# Nanobody design against bacterial flagellar protein FliJ

Target sequence: MAGDLSVLIRLHKHELDEKQKELKELYDRMEQLEEKQQQLQEAMEREKRAVEESGDDVHFTYAGFRRKADLERAALAKDMQKLEEKIFKTRDEMLDIFGEMKRYDIAQELRLRLEADERRLAETKSLDEIALETFRRNAE

Starting nanobody, numbered sequentially along the chain: QVQLVESGGGLVQAGGSLRLSCAASGSTLSIYKVGWYRQAPGKQRELVAAINILDIITYADSVKGRFTLSRDNAKNTVYLQMNSLKPEDTAVYYCNVERSRDYWGQGTQVTVSS

Predicted starting complex, target first:
């Protein structure tokens, strides 16, 4: 009578878990880039302050540092942008898997409810209470 | 650098509506948890509404049914539609994005007169 969709739900849960692992790795990489960006910004502020305190004699050194730092900053921004694009794509794939999994949960809950109704024709029971409880358990 | 700019605050009579906007640069909002917080004078900052990376939205009990959070990915902007405003909603409203650290906007004042 009712089909058992639990195998399909478990398969999609595994796919979701794999995407979560991939996404965690991407966010970890982004955090590393943010740390580098912060360290670079702090280094630029330290050198700017040191040049202001020392006067013009260190101008040539600061110009070379500044040019290298600007190039590094631009490279980091580009890398972070590319990583955000990959995160966005992976997150969208997770949403698709999650949506498919929820659809299977709803279909299985409906079949179970209809079977319970047929068994309980002599007894009165609210379909809404059964469906709501099943949704709460399966949505986790 | 991540920048968040709130706008849309102002003075409004009780029962009125406002729409707050939080525009971001230097960060793609849709891949992070984004929230609206508020702080009234002498009180701690409190969560009003948040949206996570799975587009699941959470509301504080005090605003459920009156406030609606939404996201426009094309504009990299998050909105807070505030309806049926009450004097107790008066506060500075802040946008937040959760990354390796929290990034905050400067805030926008909402004042609801009775």
């Amino acid at each position: 009578m009712a089909g058992d969709l639990s195998v399909l739900i478990r398969l999609h849960k595994h796919e979701l878990d794999e995407k979560q692992k991939e996404l965690k790795e991407l966010y970890d990489r982004m955090e590393q880039l943010e740390e580098k960006q912060q360290q670079l910004q702090e280094a630029m502020e330290r050198e700017k302050r040191a040049v202001e305190e020392s006067g013009d004699d260190v101008h040539f050194t600061y110009a070379g540092f500044r040019r290298k730092a600007d190039l590094e900053r631009a490279a980091l921004a580009k890398d972070m942008q590319k990583l955000e694009e990959k995160i966005f794509k992976t997150r969208d794939e997770m949403l698709d898997i999650f949506g498919e999994m929820k659809r299977y949960d709803i279909a299985q809950e409906l079949r179970l409810r209809l079977e319970a109704d047929e068994r309980r024709l002599a007894e009165t029971k609210s379909l809404d209470e059964i469906a709501l409880e099943t949704f709460r358990r399966n949505a986790e | 650098q991540v920048q968040l700019v709130e706008s849309g605050g102002g003075l409004v009579q009780a029962g009125g509506s406002l729409r707050l906007s939080c525009a971001a640069s230097g960060s793609t909002l849709s891949i992070y948890k984004v929230g609206w917080y508020r702080q009234a004078p002498g009180k701690q900052r409190e969560l009003v509404a948040a949206i996570n990376i799975l587009d699941i939205i959470t509301y504080a009990d005090s605003v459920k049914g009156r406030f609606t959070l939404s996201r426009d990915n094309a504009k990299n902007t998050v909105y807070l539609q505030m309806n049926s405003l009450k004097p107790e909603d008066t506060a500075v409203y802040y946008c937040n994005v959760e990354r390796s650290r929290d990034y905050w906007g400067q805030g926008t004042q909402v004042t609801v007169s009775s």

Every structure and outcome here reflects a computed prediction of the interface, and none is a laboratory measurement.

## CDR1 and its partners in the other loops

What happens when the binder takes Thr28Ile in CDR1 and Thr58Ser in CDR2? Predicted binding is essentially unchanged, and the starting design stays. Thr28 hydrogen-bonds to target Glu84 through both backbone and side chain, whereas isoleucine only grazes it. Position 58 has no lasting contact either way. Elsewhere, binder Arg99 loses its salt bridge to Glu84 and Ser100 its hydrogen bond to target Glu34. New contacts may compensate: binder Ser27 bonds to Glu84, and Arg99 rests against target Met30.

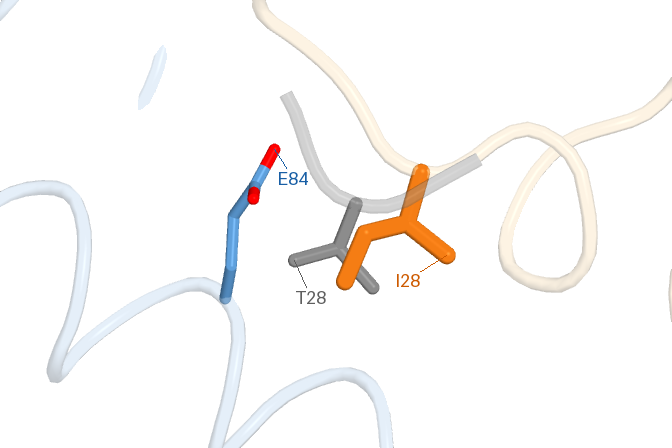
Thr28Ile beside target Glu84, with the old side chain gray, the new one orange and the target blue. In every panel, a dashed line is a polar contact in that particular model; some don't hold up in repeat predictions, and the text doesn't count them.

How does the binder fare with Ile31Thr in CDR1 and Tyr103Asn in CDR3? This mutant comes out far behind in the prediction. Ile31 nestles against target Glu84, Ile87 and Phe88, and Tyr103 hydrogen-bonds to target Glu34, but the mutant cannot be placed reliably. Threonine may be too polar for that largely greasy patch, and asparagine too short to reach the glutamate.

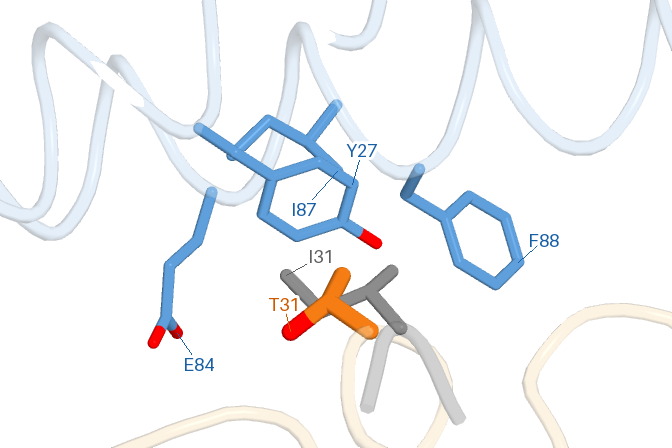
An overlay of Ile31Thr with target Tyr27, Glu84, Ile87 and Phe88.

What about Tyr32His in CDR1 with Asp55Glu in CDR2? Predicted binding is reduced. Binder Tyr32 lies against target Tyr27 and hydrogen-bonds to Glu84, while Asp55 forms a salt bridge with target Arg91. The mutant has no dependable pose, so it is only an inference that the smaller ring or the longer acid fits these partners poorly.

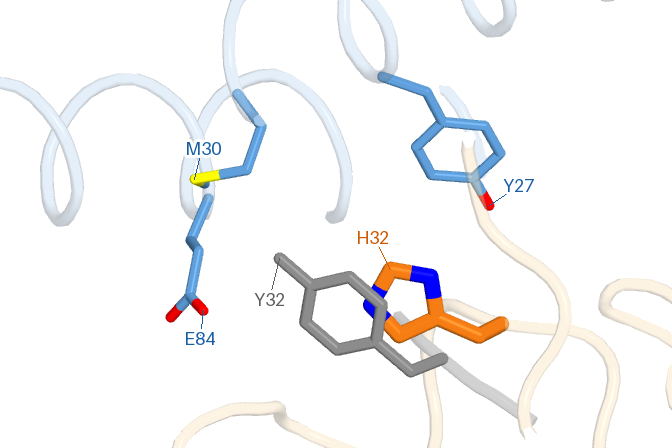
Tyr32His with target Tyr27, Met30 and Glu84.

Where do Ile31Val and the CDR3 swap Arg101Tyr lead? Predicted binding is improved, and this becomes the best design so far. Valine keeps isoleucine's backbone hydrogen bond to target Tyr27 and its packing against Glu84, Ile87 and Phe88. Binder Thr28 and Tyr32 now also press against Glu84, and Ser30 against Phe88, so a smaller hydrophobic residue may let the loop settle closer. Arg101 skims target Gln38, and tyrosine skims both Gln38 and Glu34. Either swap could account for the gain.

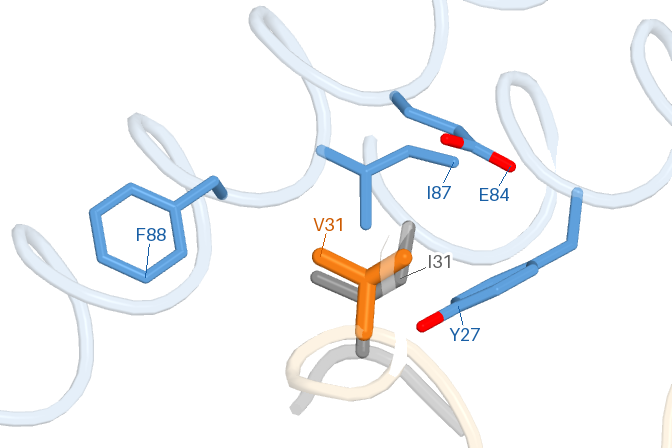
Ile31Val among target Tyr27, Glu84, Ile87 and Phe88.

## Around target Tyr27, Glu34 and Glu84

What follows from Ile53Val in CDR2 and Arg99His in CDR3? Predicted binding is much weaker than for the best design so far. Ile53 touches target Tyr27 and bonds to Arg91 through its backbone, while Arg99 forms salt bridges to target Glu34 and Glu84. The mutant sits differently, with Val53 against target Phe98 and His99 against target Ile106. Histidine, short and mostly neutral, probably cannot link the two acids.

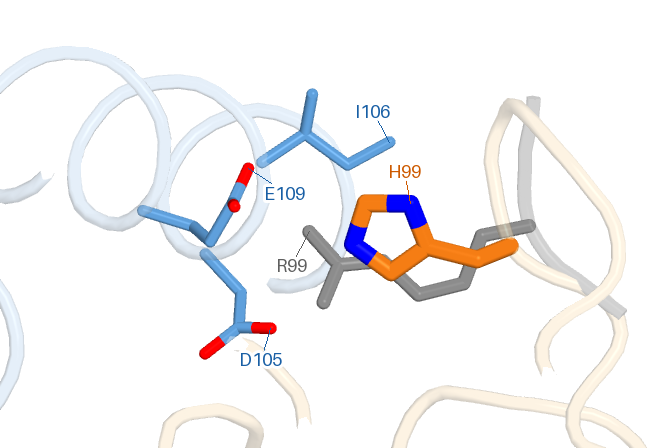
An overlay of Arg99His with target Asp105, Ile106 and Glu109.

What does Tyr32Lys do by itself? It sharply reduces predicted binding. Tyrosine packs against target Tyr27 and Glu84 and hydrogen-bonds to the latter, but with lysine no trustworthy pose emerges. Although lysine could in principle pair with a glutamate, a flexible charged chain seems a poor substitute for a flat ring here.

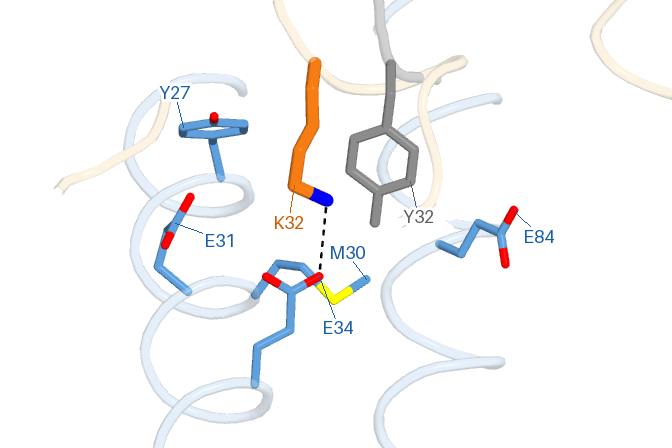
Tyr32Lys near target Tyr27, Met30, Glu31, Glu34 and Glu84.

How does CDR1 respond to Val31Pro with Tyr32Ala? The mutant falls far behind in the prediction, and its placement is uncertain. Proline has no backbone NH and restricts loop shape, which could disturb Val31's backbone bond to target Tyr27. Alanine removes the ring that meets target Tyr27 and Glu84. Either loss might be enough.

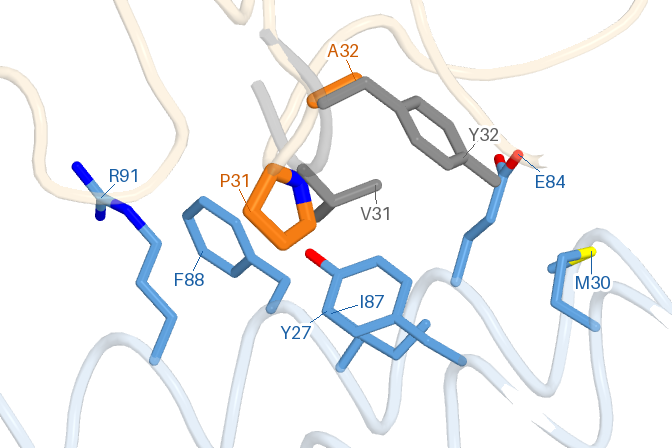
An overlay of Val31Pro and Tyr32Ala with target Tyr27, Glu84, Ile87 and Phe88.

What comes of Ser27Thr in CDR1 together with Arg99Lys? Predicted binding is greatly reduced. The local contacts do not explain this: Thr27 hydrogen-bonds to target Glu84, which serine only brushes, and lysine keeps arginine's salt bridges to target Glu34 and Glu84. However, the pose shifts and binder Tyr103 loses its bond to Glu34, suggesting that geometry matters as well as charge.

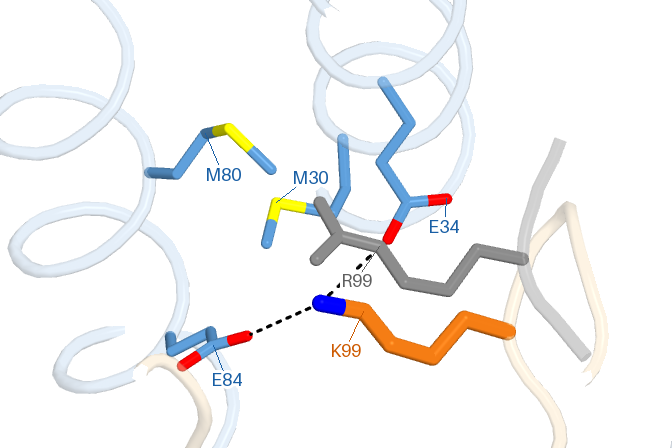
Arg99Lys with target Met30, Glu34, Met80 and Glu84.

How do Thr28Lys and Tyr32Met compare with the best design so far? They come out far behind in the prediction, with no reliable pose. Both original side chains hydrogen-bond to target Glu84. Methionine is hydrophobic but lacks tyrosine's ring and hydroxyl, and lysine may be too long to copy threonine's close contact.

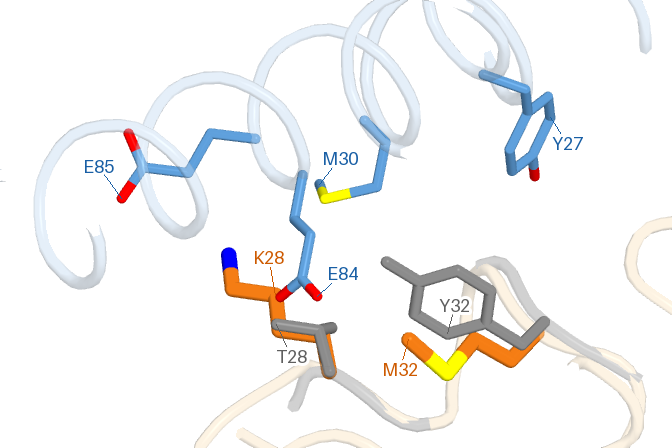
An overlay of Thr28Lys and Tyr32Met with target Tyr27, Met30, Glu84 and Glu85.

What if the binder carries Tyr32Thr and Arg99Thr? Predicted binding is far weaker, and the mutant finds no convincing position. Threonine can hydrogen-bond, but it is probably too small to cover target Tyr27 as Tyr32 does. It also has neither the charge nor the reach with which Arg99 joins target Glu34 and Glu84.

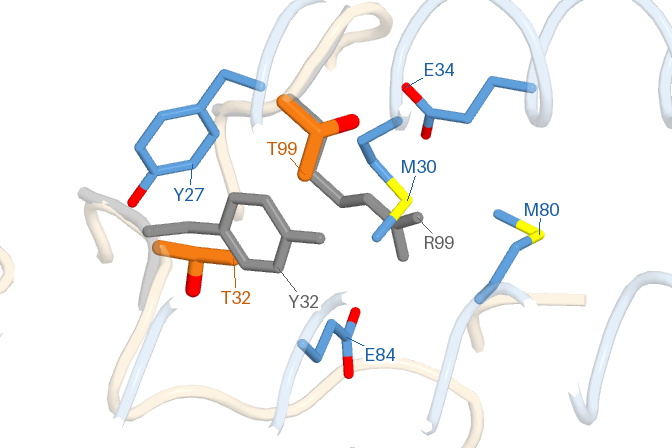
An overlay of Tyr32Thr and Arg99Thr with target Tyr27, Met30, Glu34 and Glu84.

What is the effect of Val31Ile with Ser100Tyr in CDR3? Predicted binding stays about level, so neither swap is kept. Isoleucine makes the same contacts as valine. Tyr100 retains serine's backbone bond to target Glu34 and trades the side-chain bond for packing against target Glu31 and Glu34. Binder Tyr101 also settles against Glu34, but Thr28 and Ser30 lose their packing on target Glu84 and Phe88, respectively. Gains in one loop may offset losses in the other.

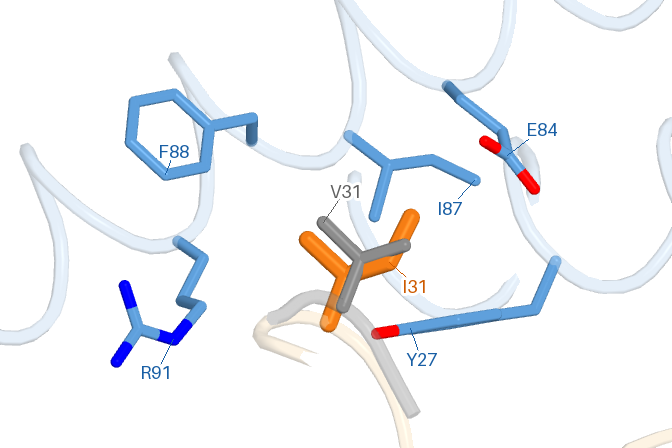
Val31Ile among target Tyr27, Glu84, Ile87, Phe88 and Arg91.

And when Ser100Tyr is paired with Arg99Tyr? Predicted binding drops steeply. Both original residues engage target Glu34, and the mutant's pose is too uncertain to show what replaces those contacts. Since the previous mutant tolerates Tyr100, losing Arg99 and its salt bridges is the likelier cause.

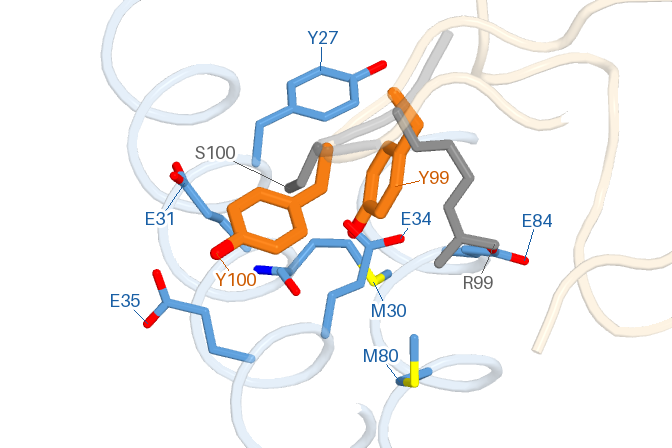
An overlay of Arg99Tyr and Ser100Tyr with target Glu31, Glu34, Glu35 and Glu84.

## The target helix from Phe88 to Leu95

What does the single CDR1 swap Ser30Ile do? Predicted binding is stronger, making this mutant the best design so far. Serine packs only against target Phe88, whereas isoleucine also reaches Arg91, and binder Leu54 gains contact with target Met94. A branched hydrocarbon plausibly suits the surface formed by the phenylalanine ring and the nonpolar stem of the arginine.

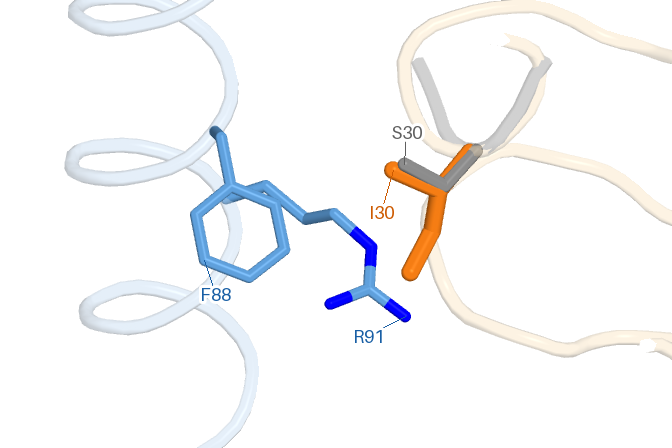
Ser30Ile beside target Phe88 and Arg91.

How does the design fare with Tyr32Trp and the CDR2 swap Leu54Phe? It comes out ahead in the prediction, and both swaps are carried forward. Tryptophan keeps the contact with target Tyr27 and the hydrogen bond to Glu84, while its other packing moves from Glu84 to target Met30. Like tyrosine, it combines a broad aromatic face with a hydrogen-bond donor. Phe54 keeps leucine's contacts with target Met94 and Leu95 and adds Arg91. Both larger side chains may fill the interface better, but their contributions cannot be separated.

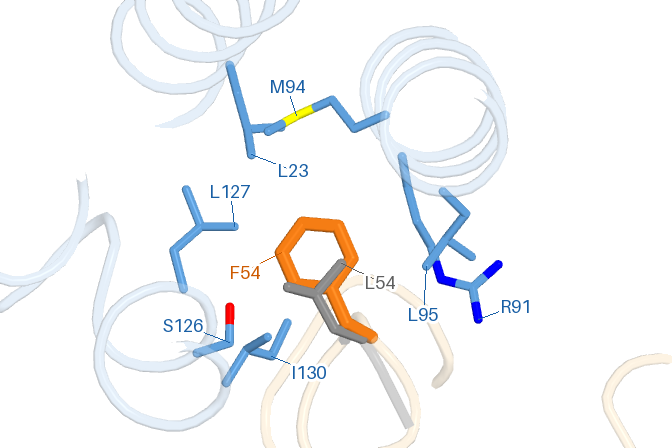
An overlay of Leu54Phe with target residues including Leu23, Arg91, Met94 and Leu95.

## Hydrogen bonds to the target's glutamates

What happens with Tyr103Lys alone in CDR3? Predicted binding is much reduced. Tyr103 hydrogen-bonds to target Glu34, while the lysine mutant has no well-defined pose. An opposite charge is apparently not enough, perhaps because the rigid ring positions the hydroxyl or supports the loop.

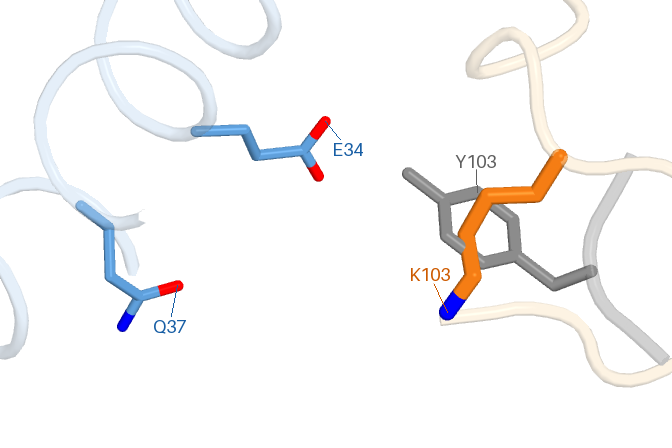
Tyr103Lys near target Glu34 and Gln37.

Where does Thr28Leu leave the design? Predicted binding is about the same, and threonine stays. Leucine gives up the side-chain hydrogen bond to target Glu84 but preserves the backbone bond and packing there, and it also reaches target Phe88. The added nonpolar contact may balance the lost polar one.

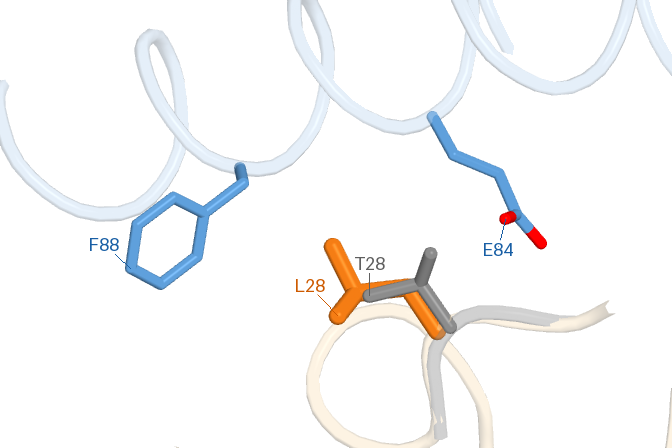
Thr28Leu beside target Glu84 and Phe88.

What results from Thr28Asn with Ser100Glu? This mutant lands far behind in the prediction. Thr28 holds target Glu84, and Ser100 sits against target Glu31 and Glu34. The mutant adopts another pose, where Asn28 touches target Ile9 and makes a backbone bond to Asp105, and Glu100 has no stable partner. Repulsion between Glu100 and the target's glutamates is a plausible cause, though asparagine may contribute.

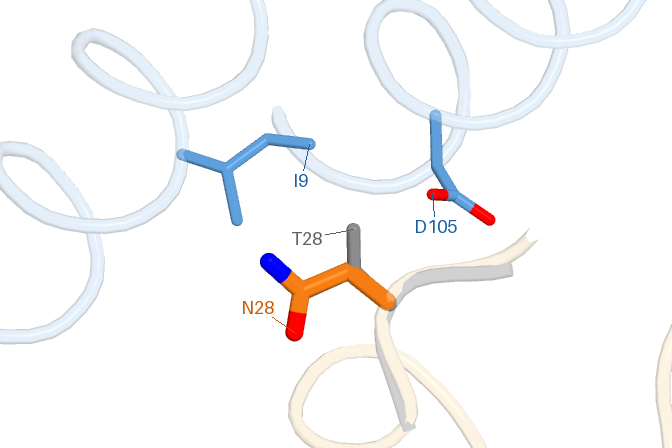
An overlay of Thr28Asn with target Ile9 and Asp105.

## The whole interface

The best design overall carries Ser30Ile, Ile31Val, Tyr32Trp, Leu54Phe and Arg101Tyr. Its predicted binding is far stronger than the starting design's, and its interface is modelled with confidence.

Final sequence: QVQLVESGGGLVQAGGSLRLSCAASGSTLIVWKVGWYRQAPGKQRELVAAINIFDIITYADSVKGRFTLSRDNAKNTVYLQMNSLKPEDTAVYYCNVERSYDYWGQGTQVTVSS

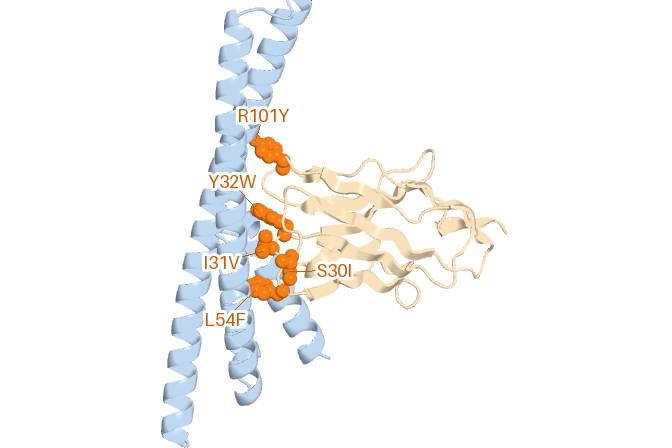
The final complex, with the target pale blue, the binder pale orange and side chains that differ from the start as orange spheres.

On FliJ's nonpolar surfaces, the predictions favor hydrophobic binder residues: isoleucine at 30 against target Phe88 and Arg91, and valine or isoleucine at 31 against target Ile87 and Phe88. Binder position 32 calls for a large aromatic residue that can cover target Tyr27 and donate a hydrogen bond to Glu84. Tryptophan there does best, in company with phenylalanine at 54 against target Arg91, Met94 and Leu95.

At the target's charged residues, the predictions favor keeping binder Arg99 between Glu34 and Glu84, and binder Tyr103 bonded to Glu34. Binder Asp55 pairs with target Arg91 and Tyr101 lies against target Glu34 and Gln38, though neither is tested alone. There is some latitude at binder positions 28, which accepts threonine or leucine, and 100, which appears to accept serine or tyrosine.

The predictions argue most directly against lysine at binder position 32 or 103, despite the acids nearby. With less certainty, because the swaps come in pairs, they also disfavor replacing Arg99, putting a small or flexible residue at 32, using threonine or proline at 31, and placing an acid at 100.